The binder, a nanobody, covers a patch of strands and loops on a glyoxalase from Bacillota, with helices contributing a lysine and aromatic side chains. All structures and binding outcomes here are predictions, with no measured affinities behind them.

Target: MKYKGTLIVVKDCKRALKFYSDMFGFQLLQDNDGNMELTNNLYLQESGYWEQFTKRSVIPNSNQSELYFEEPNIEQFVERLETLYPEIEYVNHLMVHSWGQKVVRFYDLDGNLIEVGTPI

Starting binder: EVQLVESGGGLVQAGGSLRLSCAASGFTFSGYSMYWYRQAPGKQRVVVASITKSGDTVYSNSVKGRFTISRDNAKNTVYLQMNSLKPEDTAVYYCARRDVLGISYYVHWGQGTQVTVSS

Structure prediction before any mutation:
Amino acid sequence: MKYKGTLIVVKDCKRALKFYSDMFGFQLLQDNDGNMELTNNLYLQESGYWEQFTKRSVIPNSNQSELYFEEPNIEQFVERLETLYPEIEYVNHLMVHSWGQKVVRFYDLDGNLIEVGTPI
Amino acid sequence: EVQLVESGGGLVQAGGSLRLSCAASGFTFSGYSMYWYRQAPGKQRVVVASITKSGDTVYSNSVKGRFTISRDNAKNTVYLQMNSLKPEDTAVYYCARRDVLGISYYVHWGQGTQVTVSS
Repeated sequence: MKYKGTLIVVKDCKRALKFYSDMFGFQLLQDNDGNMELTNNLYLQESGYWEQFTKRSVIPNSNQSELYFEEPNIEQFVERLETLYPEIEYVNHLMVHSWGQKVVRFYDLDGNLIEVGTPI
Repeated sequence: EVQLVESGGGLVQAGGSLRLSCAASGFTFSGYSMYWYRQAPGKQRVVVASITKSGDTVYSNSVKGRFTISRDNAKNTVYLQMNSLKPEDTAVYYCARRDVLGISYYVHWGQGTQVTVSS
């Protein structure tokens, strides 16, 4: 058994690619028309194809999973996020846990939950 | 039934050019991404270029700037223009269509065409 990747569902793959490239440095490895393979085994799937195939609806902001990233310069990350994507929807603004770790939680442009935290 | 027939391979000197063609039938060609793969002796098949139905292209780093993929939907044909050929480009070149399902995909292969680049 090998863990081979994570697929997130998005309304528009090119828009999502730009967001993940801008904020997290992902690069496009393959464009499969409504499906994109990115670096680090992240996959983008256009929601129309997914819903048609699975016969299930995509549920944004469902909070059933999160993508987690480490960023030592988290204040600079948040500043860049708000500059490039001022309409971003936060779950929590930048905060400090009782153990000293700084974290922020928000949705990507398609309602996929992201957490960014300082290294621990 | 999906059929992909490559042509245009052959022997060429280093620095030379070749143009590969792939005639497609058995499906609505304009609705699919098309791919060129190659398999060098003793190596795995790898994708070298792809083109979406809207004409967006992706190239492997080893061929970027030297190879150009294009398509002609009226002729149901995908092309690979290969310039500045190197001996390491020697391989069997395959035209392909992918049926993508999430992370997994199935590949419909052509029979392949041999490209040999002499030094």

Numbering runs sequentially along each chain, not by an antibody scheme. The binder's CDR1 and CDR2 loops face target residues Leu28 to Asp33, while CDR3 reaches Leu7, Asn35, Tyr43 and Phe53. Each variant is built on and compared with the current lead, initially the starting binder.

## Threonine at 33

Problem: CDR1's Ser33 hydrogen-bonds to target Asp33. Does threonine in place of Ser33 make the binder stickier?

Solution: No, it is predicted to be less sticky. No reliable pose emerges, but the added methyl may crowd the bond.

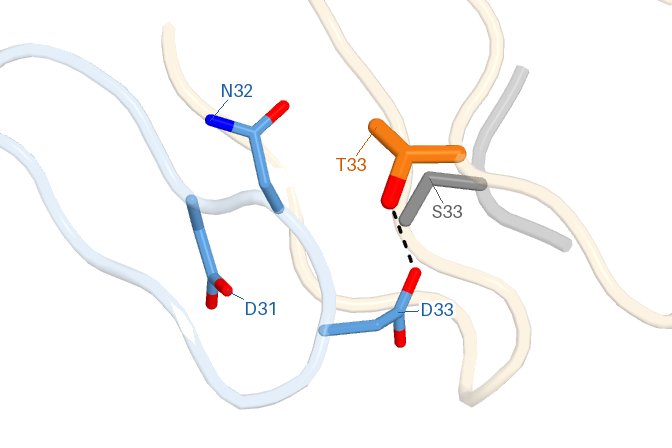
Threonine (orange) in place of Ser33 (gray), with target Asp31, Asn32 and Asp33 (blue). Here and below, any dashes link polar atoms that lie close in one sampled model; some don't hold up in repeat predictions, and the text doesn't count them.

## Tyrosine at 53

Problem: CDR2's Lys53 rests against target Asp33 and shares a backbone hydrogen bond with it. With tyrosine in place of Lys53, does the binder attach better?

Solution: No, modelled attachment is far weaker. The pose is uncertain; losing a positive charge beside aspartate may be costly.

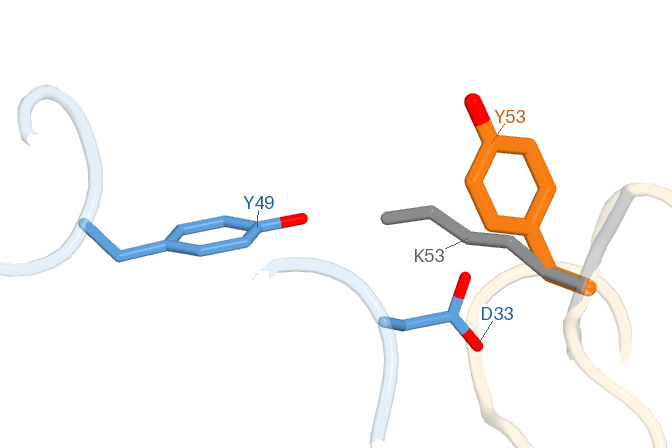
Tyrosine in place of Lys53, overlaid on the earlier pose, with target Asp33 and Tyr49.

## Asparagine at 98, leucine at 103

Problem: In CDR3, Arg98 grazes target Gln30 and Asn32, while Ile103 lies against target Gly5, Thr6, Leu7 and Tyr43. Would asparagine in place of Arg98 and leucine in place of Ile103 make a poorer binder?

Solution: Yes, a poorer one is predicted. There is no dependable pose, and either mutation could be responsible.

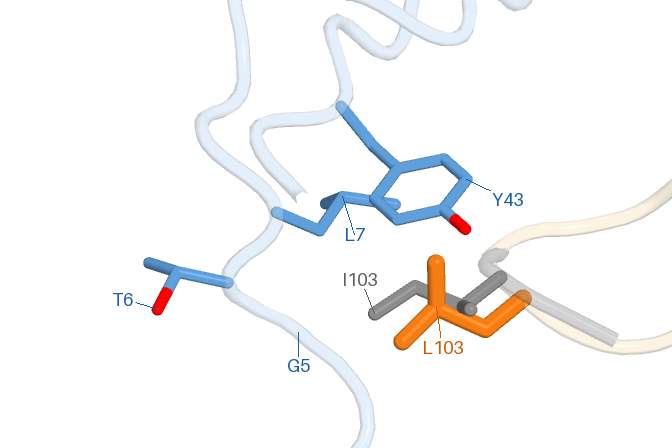
Leucine in place of Ile103, with target Gly5, Thr6, Leu7 and Tyr43.

## Asparagine at 33

Problem: Which way does affinity move with asparagine in place of Ser33, the hydrogen-bond partner of target Asp33?

Solution: Predicted affinity drops sharply, leaving the pose unresolved. Like threonine, asparagine is polar but larger than serine, suggesting space is limited.

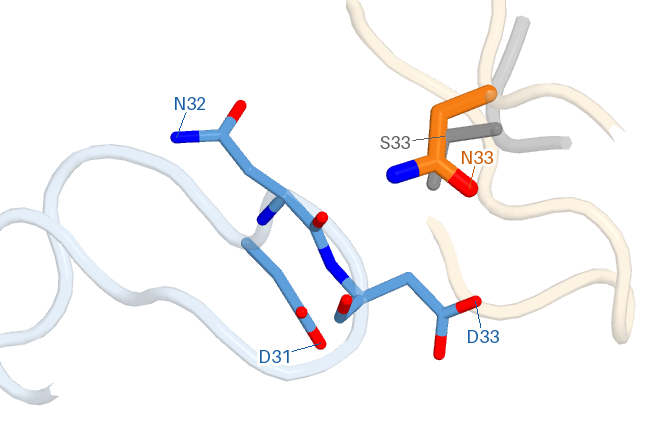
Asparagine in place of Ser33, with target Asp31, Asn32 and Asp33.

## Threonine at 50, arginine at 52

Problem: In CDR2, Ser50 hydrogen-bonds to target Gln30, and Thr52 touches target Asp31 and Asp33. Do threonine in place of Ser50 and arginine in place of Thr52 make the binder stickier?

Solution: No, it is modelled as far less sticky, without a trustworthy pose. Added bulk at either position may outweigh arginine's attraction to the aspartates.

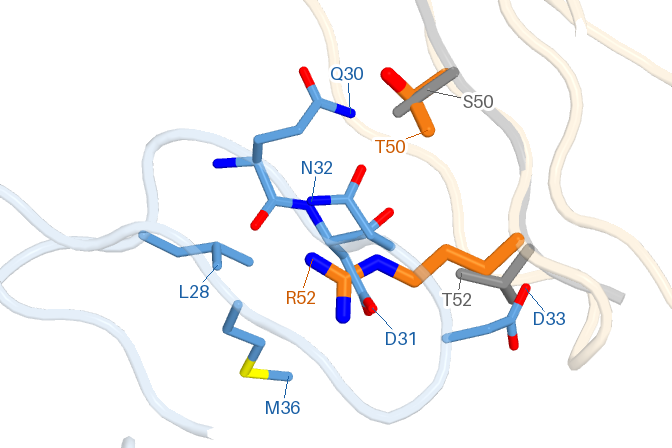
Threonine in place of Ser50 and arginine in place of Thr52, overlaid on the earlier pose, with target Gln30, Asp31 and Asp33.

## Threonine at 58

Problem: CDR2's Val58 sits against target Leu28. Does the binder attach better with threonine in place of Val58?

Solution: No, it is predicted to attach far less well, and its placement is unclear. The two side chains have similar shapes, so a hydroxyl probably suits this hydrophobic contact poorly.

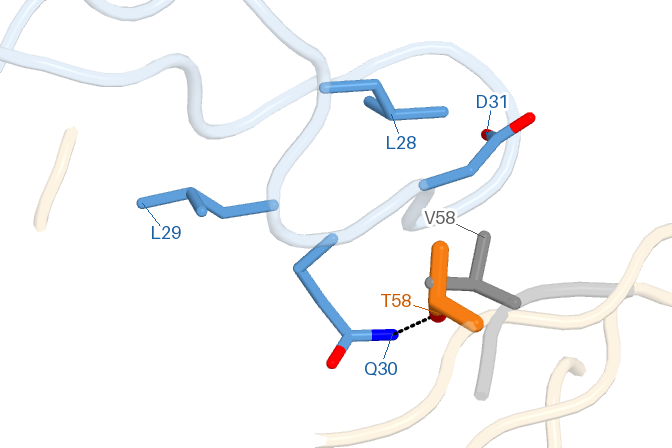
Threonine in place of Val58, with target Leu28 through Asp31.

## Tyrosine at 98, tryptophan at 103

Problem: Arg98 brushes target Gln30 and Asn32; Ile103 covers target Gly5, Thr6, Leu7 and Tyr43. Suppose the binder has tyrosine in place of Arg98 and tryptophan in place of Ile103. Is it poorer?

Solution: Yes, far poorer by prediction. No clear pose results; either ring might be hard to accommodate.

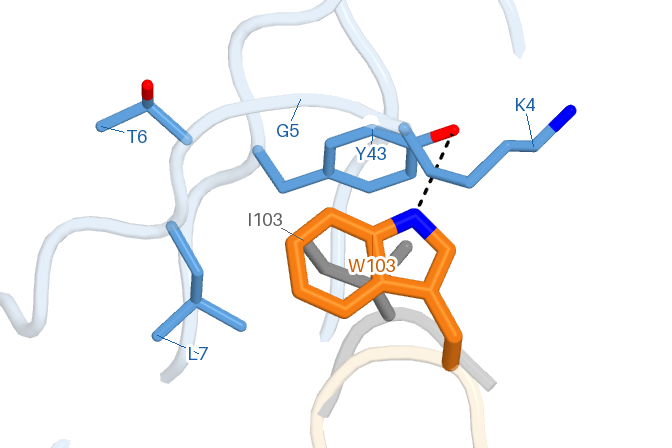
Tryptophan in place of Ile103, with target Gly5, Leu7 and Tyr43.

## Glutamate at 31, lysine at 106

Problem: Neither CDR1's Gly31 nor CDR3's Tyr106 steadily touches the target. Where does affinity go with glutamate in place of Gly31 and lysine in place of Tyr106?

Solution: Predicted affinity goes up, and both mutations join the current lead. Neither new residue makes steady contact, so the contacts leave the gain unexplained.

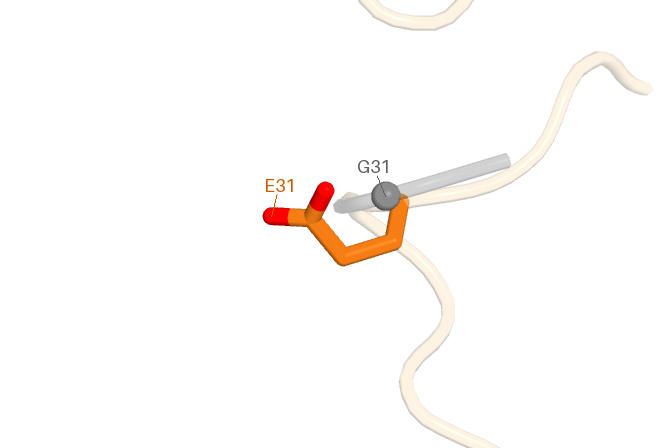
Glutamate in place of Gly31, with no target residue near enough to draw.

## Histidine at 98

Problem: In the current lead, Arg98 leans on target Gln30. Does histidine in place of Arg98 make the binder stickier?

Solution: No, it is computed to be far less sticky, with no settled pose. This lone mutation suggests that arginine's reach or charge matters.

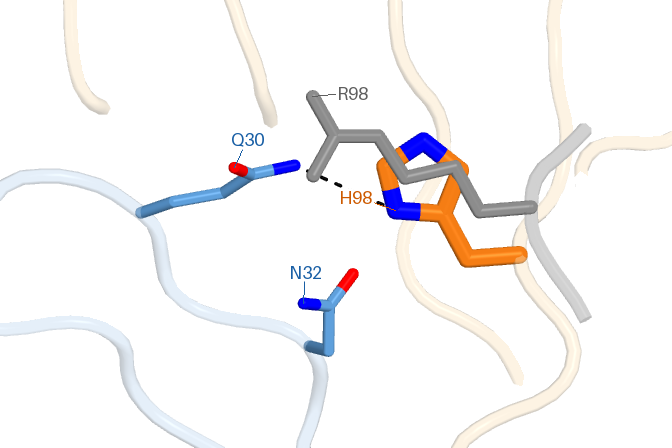
Histidine in place of Arg98, with target Gln30 and Asn32.

## Phenylalanine at 101

Problem: CDR3's Leu101 touches Phe53 on a target helix. With phenylalanine in place of Leu101, does the binder attach better?

Solution: No, predicted attachment is about as before, so leucine stays. The ring contacts target Tyr49, Trp50, Phe53 and Thr54, and binder Gly102 gains a backbone hydrogen bond to target Gln45. More contact apparently need not help.

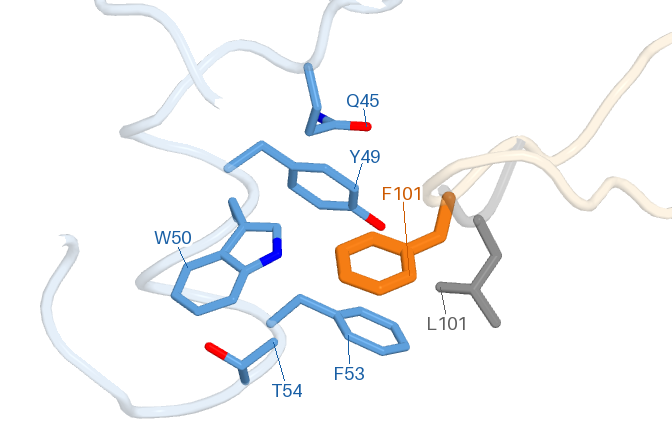
Phenylalanine in place of Leu101, with target Tyr49, Trp50, Phe53 and Thr54.

## Tyrosine at 52, leucine at 98

Problem: Thr52 meets target Asp31 and Asp33, and Arg98 meets target Gln30. Would tyrosine in place of Thr52 and leucine in place of Arg98 make a poorer binder?

Solution: Yes, a far poorer one is expected. The pose is unreliable; crowding at 52, losing arginine, or both may be responsible.

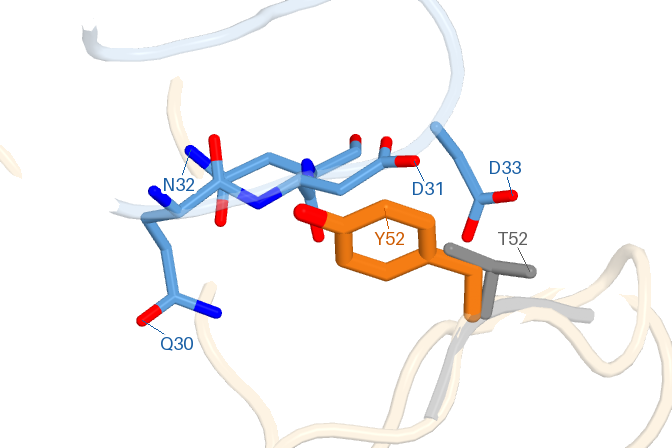
Tyrosine in place of Thr52, overlaid on the earlier pose, with target Gln30 through Asp33.

## Tyrosine at 101

Problem: Leu101 rests on target Phe53. Which direction does affinity move with tyrosine in place of Leu101?

Solution: Upward in the prediction, making this variant the current lead. Tyrosine only skims target Tyr49 and Phe53, so contacts do not explain the gain. Since phenylalanine brings none, the hydroxyl may matter, perhaps by suiting a partly exposed position.

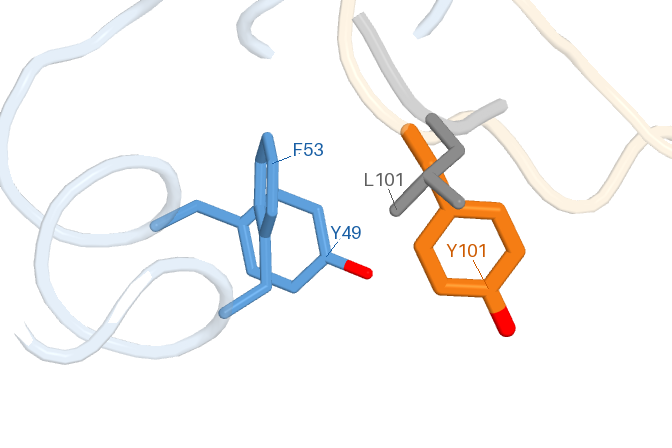
Tyrosine in place of Leu101, with target Tyr49 and Phe53.

## Serine at 56

Problem: CDR2's Asp56 forms a salt bridge with target Lys14 but lies near the like-charged target Asp31. Does serine in place of Asp56 make the binder stickier?

Solution: No, it is modelled as about equally sticky, and aspartate stays. Serine hydrogen-bonds to target Lys14; the lost attraction and relieved repulsion may cancel.

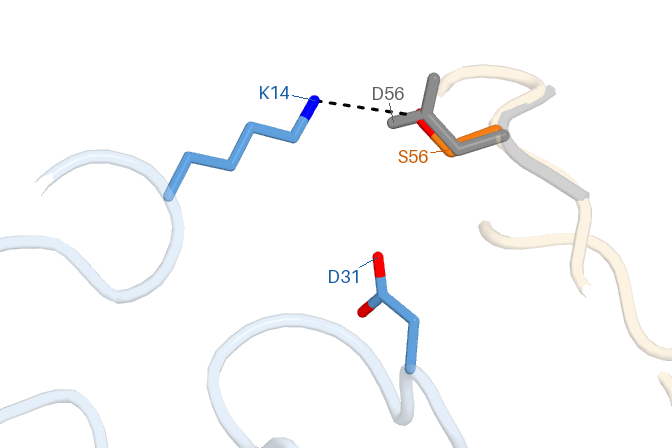
Serine in place of Asp56, with target Lys14 and Asp31.

## Serine at 32, arginine at 53

Problem: CDR1's Tyr32 grazes target Asp33, which Lys53 holds through packing and a backbone hydrogen bond. Does the binder attach better with serine in place of Tyr32 and arginine in place of Lys53?

Solution: No, computed attachment is much the same, and neither is kept. Serine still grazes target Asp33, while arginine retains lysine's contacts and adds a salt bridge there, perhaps too exposed to help.

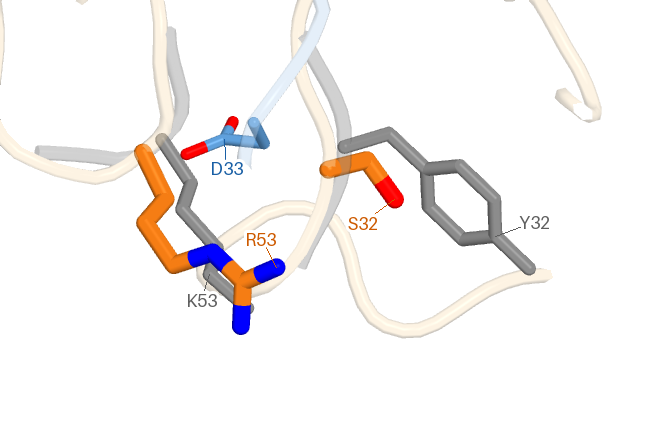
Serine in place of Tyr32 and arginine in place of Lys53, with target Asp33.

## Alanine at 98, histidine at 101

Problem: Arg98 lightly touches target Gln30 and Asn32, and Tyr101 skims target Tyr49 and Phe53. Given alanine in place of Arg98 and histidine in place of Tyr101, is the binder poorer?

Solution: Yes, it is predicted to be far poorer. Histidine hydrogen-bonds to target Tyr49 and lies against Phe53, while alanine makes no steady contact. Losing arginine is a plausible cause, though not isolated here.

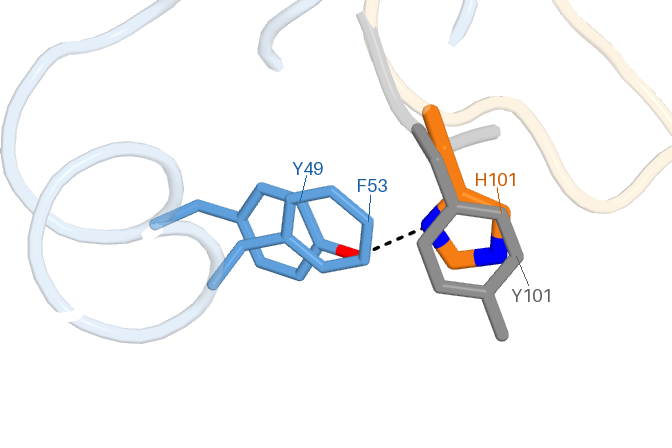
Histidine in place of Tyr101, with target Tyr49 and Phe53.

## Histidine at 98, leucine at 102

Problem: Arg98 brushes target Gln30 and Asn32, and CDR3's Gly102 makes a backbone hydrogen bond to target Asn35. Which way does affinity move with histidine in place of Arg98 and leucine in place of Gly102?

Solution: Steeply downward, as modelled. Histidine hydrogen-bonds to target Asn32; leucine keeps the backbone bond and contacts target Gln45, Tyr49, Trp50 and Phe53. Binder Tyr35 gains a hydrogen bond to target Asp31's backbone, but Ser50 loses target Gln30 and Ile103 loses target Gly5. The binder may be shifting, and histidine's earlier showing means leucine's share is unclear.

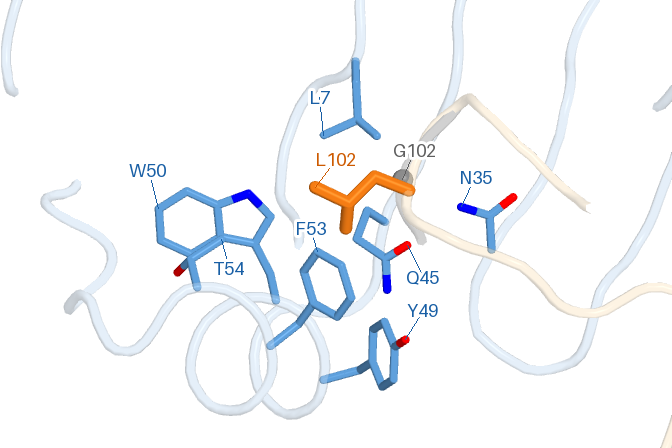
Leucine in place of Gly102, with target Asn35, Gln45, Tyr49, Trp50 and Phe53.

## Isoleucine at 52, valine at 102

Problem: Thr52 touches target Asp31 and Asp33; Gly102's backbone bonds to target Asn35. Do isoleucine in place of Thr52 and valine in place of Gly102 make the binder stickier?

Solution: No, far less sticky by prediction. Those contacts persist, and valine adds target Leu7, Trp50 and Phe53, while Arg98 hydrogen-bonds to target Asn32. At target Asp33, however, Ser33 loses its hydrogen bond and Lys53 trades its packing and backbone bond for a salt bridge. Either mutation may disturb that grip.

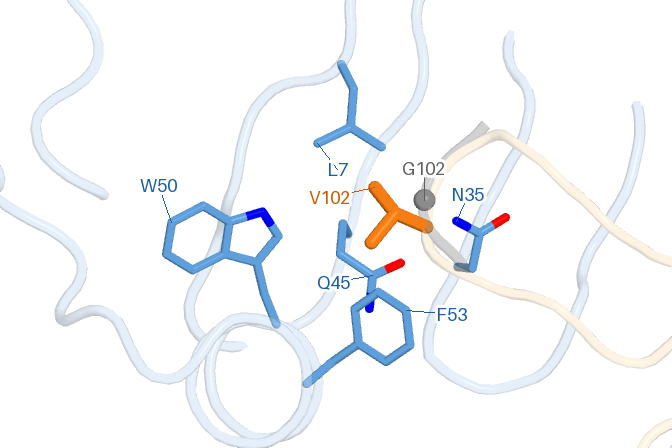
Valine in place of Gly102, with target Leu7, Asn35, Trp50 and Phe53.

## Arginine at 53

Problem: Lys53 lies against target Asp33, making a backbone hydrogen bond. Does the binder attach better with only arginine in place of Lys53?

Solution: No, it is expected to attach about as before, so lysine stays. Arginine keeps both contacts and adds a salt bridge to target Asp33. Arg98 gains a hydrogen bond to target Asn32, and Val100 a backbone one to target Tyr49. Either positive side chain seems sufficient.

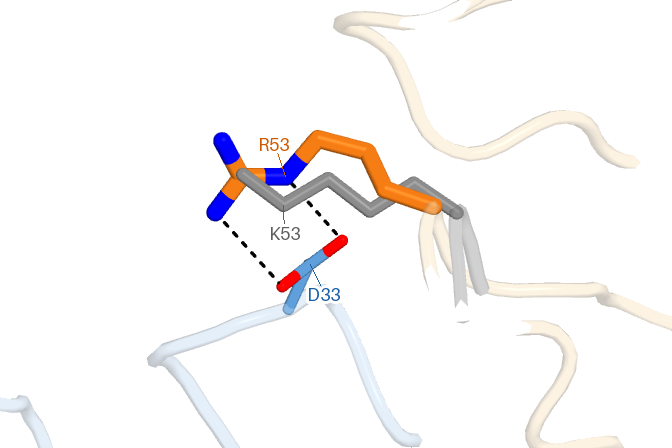
Arginine in place of Lys53, with target Asp33.

## Asparagine at 102

Problem: Gly102's backbone hydrogen-bonds to target Asn35. Would asparagine in place of Gly102 make a poorer binder?

Solution: Yes, a far poorer one is predicted. Asparagine keeps the bond and adds contact with target Leu7, so contacts do not explain the loss. The loop may need glycine's small size or backbone freedom, consistent with the leucine and valine variants.

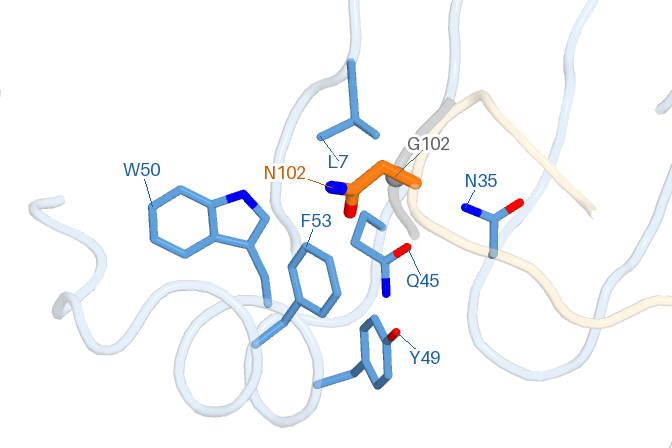
Asparagine in place of Gly102, with target Leu7 and Asn35.

## What the target favors

The best design carries glutamate in place of Gly31, tyrosine in place of Leu101 and lysine in place of Tyr106. It is predicted to bind far better than the start, with moderate confidence in its modelled interface.

Final binder: EVQLVESGGGLVQAGGSLRLSCAASGFTFSEYSMYWYRQAPGKQRVVVASITKSGDTVYSNSVKGRFTISRDNAKNTVYLQMNSLKPEDTAVYYCARRDVYGISYKVHWGQGTQVTVSS

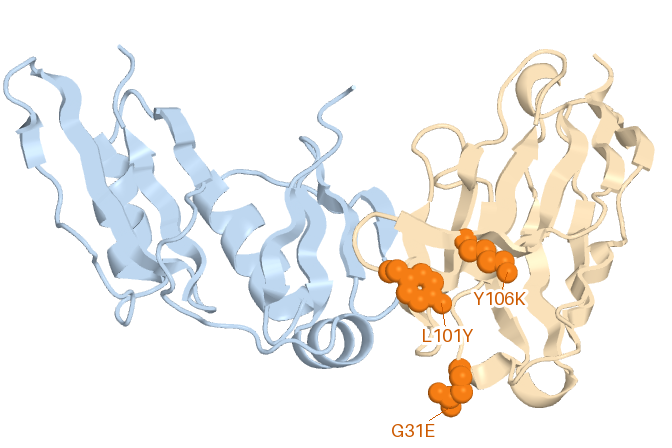
The final complex, with the target pale blue, the binder pale orange and the mutated side chains as orange spheres.

The predictions favor a close polar fit along target Gln30 to Asp33, carried by the binder's Ser33, Tyr35, Ser50 and Thr52, with lysine or arginine at 53. They favor hydrophobic Val58 against target Leu28, and accept aspartate or serine at 56 facing target Lys14.

In CDR3, they favor arginine at 98 despite its light contacts, tyrosine at 101 and glycine at 102. Val100 rests on target Asn32 and Asn35, and Ile103 on target Gly5, Leu7 and Tyr43. Glu31 and Lys106 are supported only as a pair.

The predictions argue against enlarging Ser33 or Gly102, making Val58 polar, or giving up the positive residues at 53 and 98. Replacing Ser50, Thr52 or Ile103 also looks risky, though each is changed only alongside another mutation. Added contacts alone are a poor guide to better predicted binding.